The surface this binder covers is mostly a stretch of β-sheet, where aromatic and aliphatic side chains lie among lysines, glutamates and an arginine, with a loop along one edge. It belongs to a DUF4783 domain-containing protein from Cytophagales. The binder is a helical miniprotein of 85 residues.

Target sequence: MKKMIAPLYTFILTIIMVTAYPAIAQNKIIDEIIPIFKTGSSKDLVKYFNTTVELNMNGLQGDFSKNQAEVVVRDFFKKNPPTDFQIVHQGESGSNIKYYIAYYVSNEHNFRVLIKTKGPKDKPIIYGLEFKKD

Starting binder: MLSLEEKLELLLKELKELWEEAKKNGYSGEKIADKIIHIFWNLDLYPLTKATEAIIDYLIESIANGEKEFDAEKVREIFFKYKNQ

Here is the predicted structure of the unmutated complex.
């Protein structure tokens, strides 16, 4: 009786390669932070903030502690409840900074958004967040 | 409504001021990059992400190489090389 071993380990290797790719390619900005903007959750968003974060929420600007930033962002989300959020451009510098340009859609106004991050894709830290009317 | 040429002239002015400030105060590459990103953002030039990245790299290098003056013509050349990318 002959056992067909070669097809089996080829199939297993193929499965391992396929299942490994999603875990390597994860981007927390795309997977976790975009949905937070779509729901308008300041409490979830602030978990990604640096200890001090630069905010400009449609002209309300300054450097805020994490706790102060949550209050500012919460008030903005209450006044401008999101109906959609889409990243339209992104870039990086050789200085370990990534930035994202997005559109934030609400009932009365649309906003252009700048998100500045540092750290790796799986552990992004938001150090700057700006909204301006579109 | 500023034209692209008017935005470019403002960009060059802001970049010259930043370059001089960065050289005088010893700014890190991270701080230079952060400020250049913000200048492009304020001028509504953010669709030009390749130009932004190239200008960041050039200005950091020019300071590291000890260049004596800001070279606006080189920055203009980089801007137009990458503005459609």
């Amino acid at each position: 009786m002959k056992k067909m071993i070669a097809p089996l380990y080829t199939f297993i290797l193929t499965i391992i390669m396929v299942t490994a790719y999603p875990a390597i390619a994860q981007n927390k900005i795309i997977d976790e932070i975009i949905p937070i903007f779509k729901t308008g959750s300041s409490k979830d968003l602030v978990k990604y903030f640096n200890t001090t974060v630069e905010l400009n929420m449609n002209g309300l600007q300054g450097d805020f502690s994490k706790n102060q930033a949550e209050v500012v962002v919460r008030d903005f989300f209450k006044k401008n409840p999101p109906t959609d959020f889409q990243i339209v451009h992104q870039g990086e510098s050789g200085s370990n900074i990534k930035y994202y340009i997005a559109y934030y859609v609400s009932n009365e106004h649309n906003f252009r958004v700048l998100i500045k991050t540092k750290g790796p894709k799986d552990k992004p830290i938001i150090y700057g967040l700006e909204f301006k009317k579109d | 409504m500023l034209s692209l040429e008017e935005k470019l002239e403002l960009l060059l002015k802001e970049l010259k001021e930043l370059w001089e400030e960065a050289k005088k105060n010893g700014y890190s590459g991270e701080k230079i990059a952060d400020k250049i990103i913000h200048i492009f953002w304020n001028l509504d030039l953010y669709p030009l992400t390749k130009a932004t990245e190239a200008i960041i790299d050039y200005l950091i290098e020019s300071i590291a190489n000890g260049e004596k003056e800001f070279d606006a013509e080189k920055v203009r050349e980089i801007f137009f090389k990458y503005k459609n990318q």

The binder meets the sheet with its second helix, its third helix and the loop between them. Every structure and binding effect here comes from evaluating computer-generated interfaces, and none is measured. Each mutant is built on the incumbent, the best design so far, and compared with it. Substitutions always refer to the binder.

## Mutant 1: H38Q

H38, on the second helix, hydrogen-bonds to the target's E130. With H38Q, the predicted affinity rises.

Q38 keeps that bond and adds one to the target's K116. A glutamine amide can donate and accept hydrogen bonds at once, which probably suits a spot between an acid and a base. This mutant becomes the incumbent.

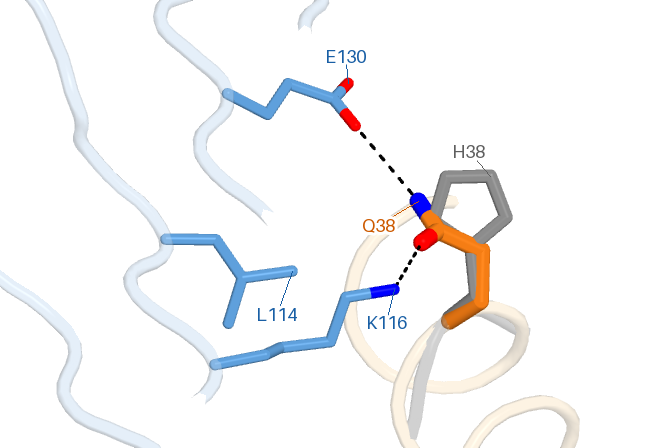
H38Q beside the target's L114, K116 and E130, with the old side chain gray, the new one orange and target residues blue. In every panel, a dashed line is a polar contact in that particular model; only those that persist from model to model count as bonds in the text.

## Mutant 2: E30I and T49Y

E30, on the second helix, rests against the target's I97, and T49, on the third, against its Y99. If we introduce E30I and T49Y, the model gives looser binding.

I30 touches the target's S95 and I97, while Y49 trades Y99 for H89. Losing the acid or crowding position 49 could each be responsible. Neither substitution is kept.

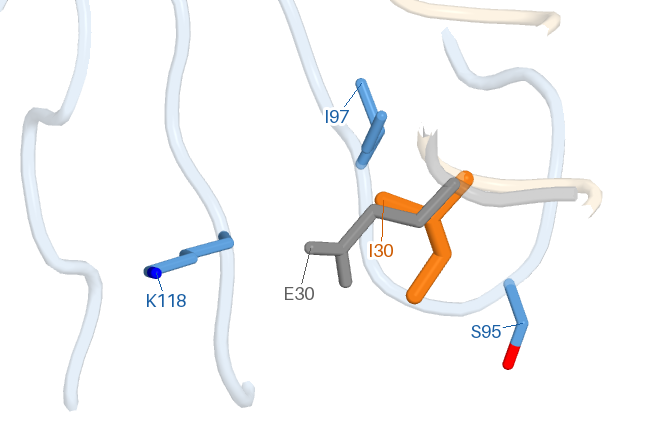
E30I with the target's S95, I97 and K118.

## Mutant 3: W19F and F80E

W19, on the first helix, and F80, on the fourth, make no lasting contact with the target. Computed binding by the W19F and F80E variant surpasses that of the incumbent.

The new residues also stay clear of the target, so contacts do not explain the gain, and neither can take the credit alone. Both join Q38 in the new incumbent.

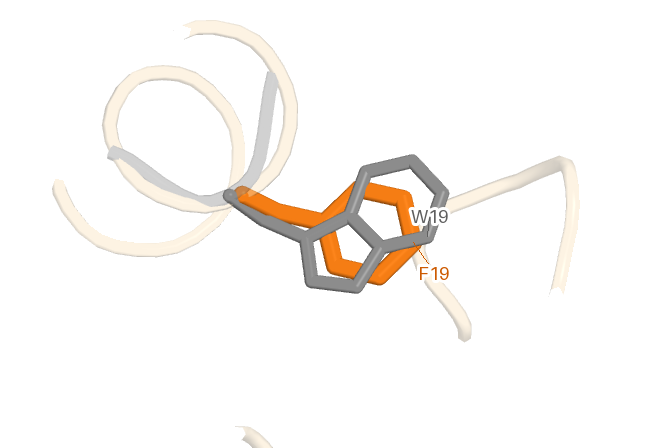
W19F, with no target residue near enough to draw.

## Mutant 4: I37N and Y46I

I37, on the second helix, leans on the target's Y99. Y46, in the binder's loop, lies against the target's I101 and R112 and hydrogen-bonds to the latter. Together, I37N and Y46I make the binder's predicted grip far worse.

N37 still meets Y99, but I46 only grazes the target's H89. The binder shifts, and its D34 loses hold of the target's Y127. Isoleucine has neither the reach nor the hydroxyl of tyrosine, though the polar asparagine may also contribute. The incumbent stays.

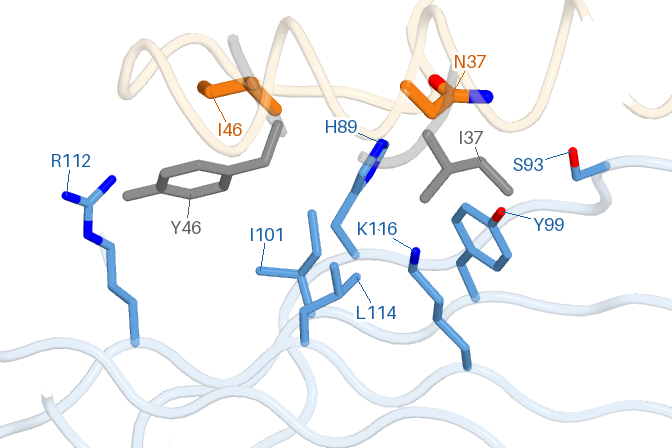
Y46I and I37N among target residues including H89, Y99, I101 and R112.

## Mutant 5: D34V and E53K

D34, on the second helix, forms a salt bridge with the target's K116 and both touches and hydrogen-bonds to its Y127, despite lying near the target's acidic E54. E53, on the third helix, hydrogen-bonds to the backbone of the target's E92. D34V with E53K seems to hurt predicted binding badly.

V34 makes only glancing contacts and K53 has no steady partner. The binder moves, losing its packing against the target's H89 and Y99 through P47 and T49. Removing polar anchors from both helices is the likely cause, and the pair is dropped.

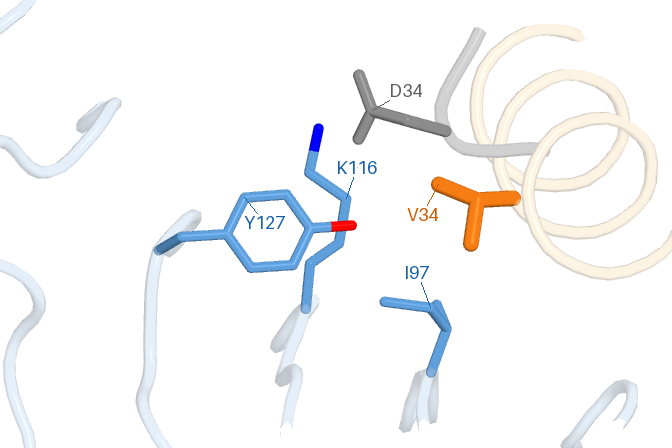
D34V with the target's I97, K116 and Y127.

## Mutant 6: Q38F and E53A

Q38 links the target's K116 and E130, while E53 holds the backbone of its E92. With Q38F and E53A, the modelled affinity falls steeply.

F38 merely brushes E130, and A53 hardly reaches E92 or Y99. Neither side chain can replace the lost hydrogen bonds, which plausibly accounts for the fall. Both are discarded.

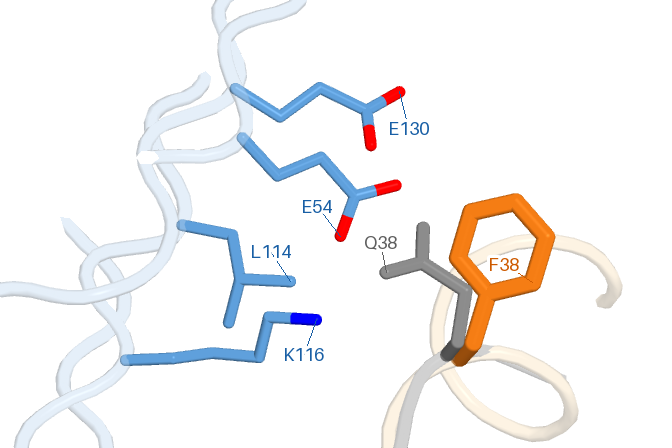
Q38F with the target's E54, L114, K116 and E130.

## Mutant 7: E30V

In the current incumbent, E30 forms a salt bridge with the target's K118 as well as touching I97. If we introduce E30V, we see much looser predicted binding.

V30 still touches I97, but the salt bridge is gone and the binder's P47 leaves the target's H89. This lone substitution suggests that hydrophobic contact cannot stand in for the acid, although valine's poor fit to helices may add to the cost. E30 stays.

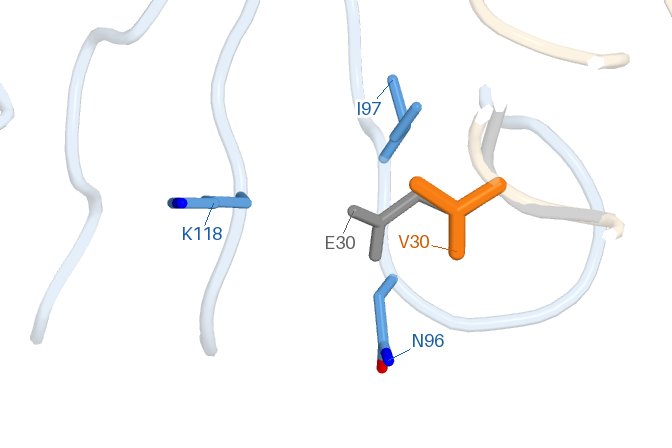
E30V with the target's N96, I97 and K118.

## Mutant 8: E30F and D34G

E30 and D34 pair with the target's K118 and K116, respectively. Predicted binding by the E30F and D34G variant trails far behind the incumbent's.

F30 spreads across the target's I97, K118 and Y127, while G34 scarcely touches anything. The extra aromatic packing apparently cannot repay the loss of both salt bridges, and glycine may loosen the helix too. Neither carries forward.

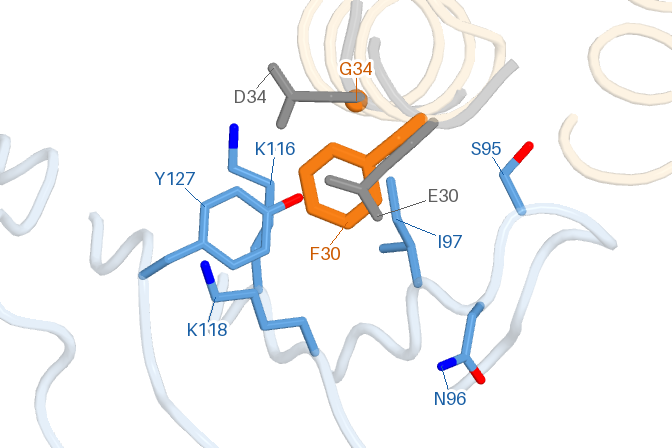
E30F and D34G with target residues including I97, K116, K118 and Y127.

## Mutant 9: Y46V and T49I

Y46 engages the target's I101 and R112, and T49 now touches both H89 and Y99. Y46V and T49I make the binder bind worse in the model.

V46 settles against Y99 and I101 but gives up R112, and I49 keeps only H89. The missing hydrogen bond to the arginine is a plausible cause, though the two effects cannot be separated. The incumbent is unchanged.

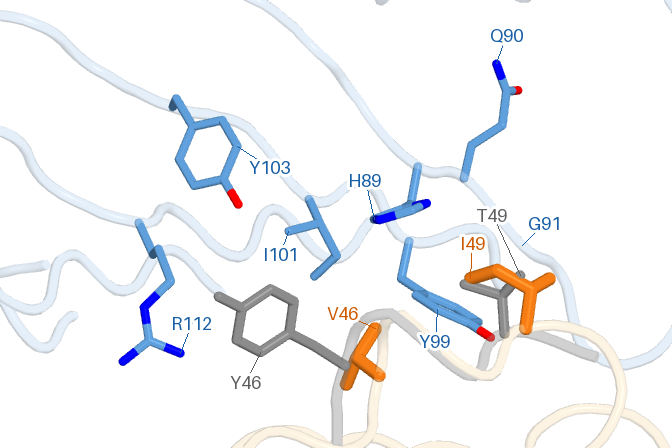
Y46V and T49I with target residues including H89, Y99, I101 and R112.

## Mutant 10: N42D

N42, on the second helix, only skims the target's E130 and K132. N42D seems to matter little for predicted binding.

D42 puts a negative charge near E130, but the position is probably too peripheral for the repulsion to count for much. With no clear gain, N42 is retained.

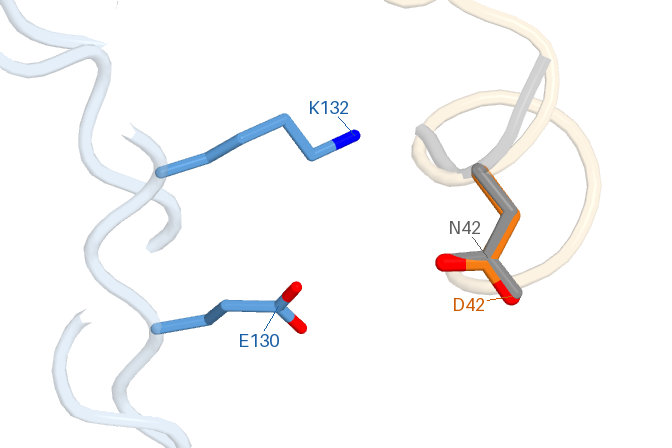
N42D with the target's E130 and K132.

## Mutant 11: I37L and T49A

I37 and T49 both touch the target's Y99, and T49 also meets its H89. With I37L and T49A, the computed affinity drops sharply.

L37 keeps Y99 and reaches the target's K116, but A49 barely meets Y99, and neither it nor the binder's P47 holds H89. Alanine may be too small here, or leucine the wrong shape at 37. The pair is set aside.

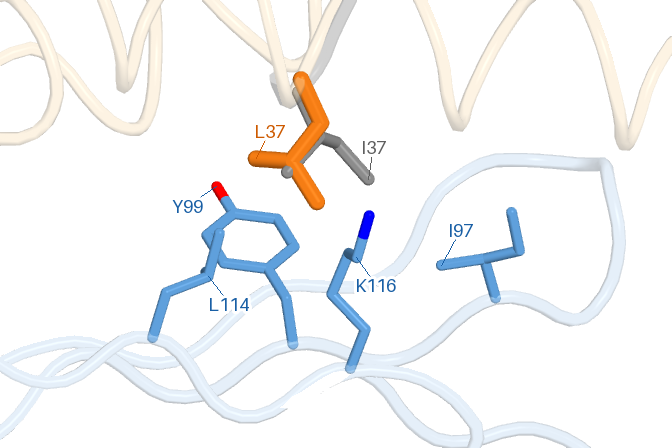
I37L with the target's I97, Y99, L114 and K116.

## Mutant 12: D44E and Y46R

D44, in the binder's loop, forms salt bridges with the target's R112 and K132, and Y46 also holds R112. If we introduce D44E and Y46R, the prediction is far looser binding.

E44 keeps R112 but loses K132, and R46 finds no stable contact. A positive charge is probably unwelcome beside the target's arginine, and the longer acid may fit less well between the two bases. Neither is adopted.

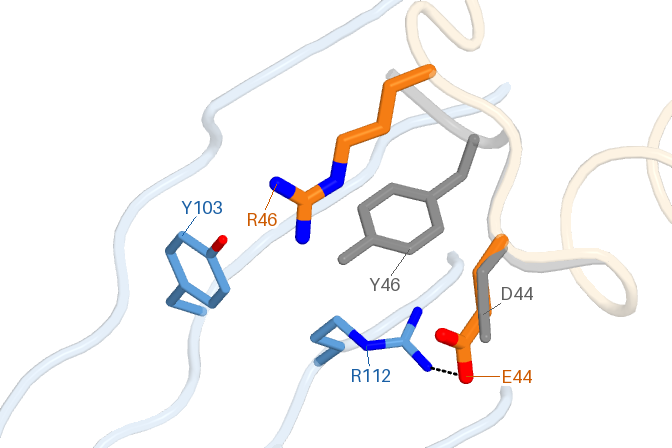
Y46R and D44E with the target's Y103 and R112, the old binder laid onto the new pose.

## Mutant 13: W41V and I56T

W41, on the second helix, covers the target's I101, R112, V113, L114, E130 and K132, and hydrogen-bonds to E130. I56, on the third, rests on the target's loop residue S93. Modelled binding by the W41V and I56T variant trails the incumbent's.

V41 retains I101 and L114 and makes a backbone hydrogen bond with R112, but covers much less of the sheet. T56 adds a hydrogen bond to S93, and other binder residues pick up contacts on that loop, which may cushion the loss. The incumbent stands.

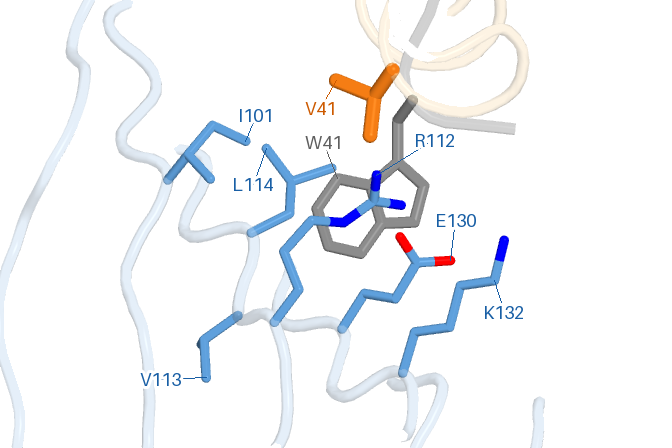
W41V with the target's I101, R112, V113, L114, E130 and K132.

## Mutant 14: D34E and T52M

D34 bonds to the target's K116 and Y127, while T52, on the third helix, just grazes its Y99. D34E and T52M make the expected binding far worse.

E34 keeps the salt bridge but loses the hydrogen bond to Y127. M52 presses on Y99, and the binder's P47 leaves H89. Charge alone may not suffice at 34, though the bulkier methionine could also be responsible. Both are dropped.

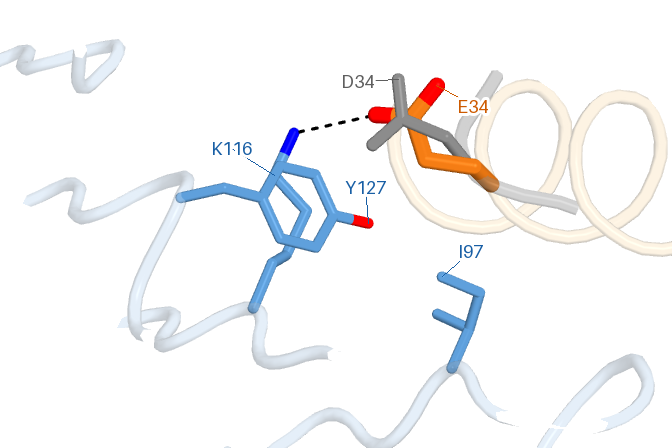
D34E with the target's I97, K116 and Y127.

## Mutant 15: I56L

I56 sits against the target's S93. I56L seems to hurt computed binding.

L56 leaves S93 and only brushes the target's Y99, which also loses contact with the binder's T49. Leucine and isoleucine are the same size, so the position of the branch probably matters. I56 remains.

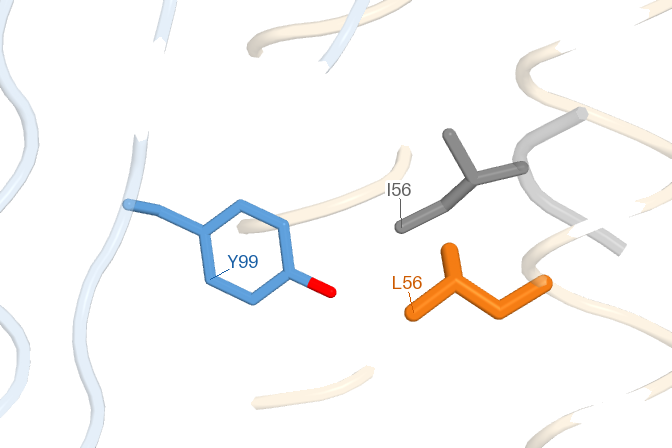
I56L with the target's Y99, the old binder laid onto the new pose.

## Mutant 16: D34I

D34 holds the target's K116 and Y127 while sitting near its E54. With D34I, the predicted affinity plunges.

I34 touches only the target's I97, and the binder's P47, T49 and E53 lose their contacts too. This substitution isolates position 34, and suggests that the aspartate's polar bonds help seat the whole binder, outweighing any repulsion from E54. It is not kept.

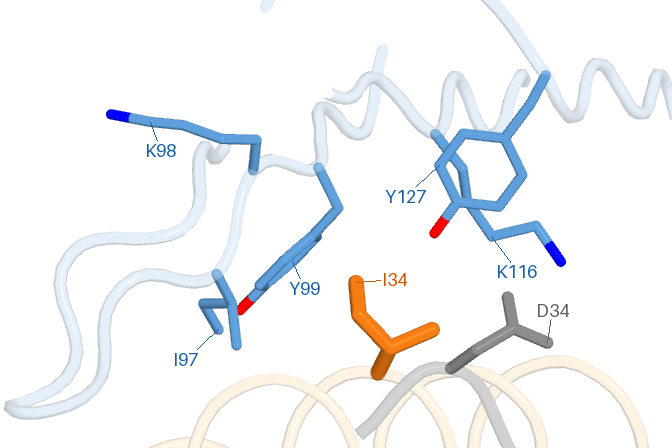
D34I with target residues including I97, K116 and Y127.

## What this target wants

The best design overall is mutant 3, which carries H38Q, W19F and F80E. It is predicted to bind far better than the starting binder, and its modelled interface is a confident one.

Final binder: MLSLEEKLELLLKELKELFEEAKKNGYSGEKIADKIIQIFWNLDLYPLTKATEAIIDYLIESIANGEKEFDAEKVREIFEKYKNQ

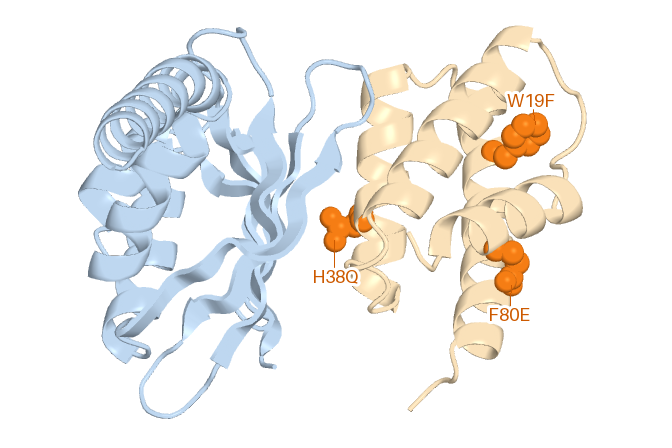
The final complex, with the target pale blue, the binder pale orange and side chains that differ from the start as orange spheres.

The predictions favor a second helix that answers the target's charges: glutamate at 30 for K118, aspartate at 34 for K116 and Y127, and glutamine at 38 between K116 and E130. These positions have the clearest support, because each was also changed alone, as was 56, where isoleucine suits the target's S93 better than leucine.

Paired substitutions give less certain support to the rest. They point to tryptophan at 41 to cover the sheet, aspartate at 44 for the target's R112 and K132, and tyrosine at 46 for its I101 and R112. They also favor isoleucine at 37 and threonine at 49 around the target's Y99, and glutamate at 53 for the backbone of its E92. F19 and E80 help as a pair for reasons the contacts leave open, while position 42 tolerates either asparagine or aspartate.

The main thing the predictions advise against is trading salt bridges and hydrogen bonds for hydrophobic contact. Shrinking the aromatics at 41 and 46 or placing a positive charge at 46 or 53 also looks unpromising, and even conservative swaps can cost predicted affinity on this surface.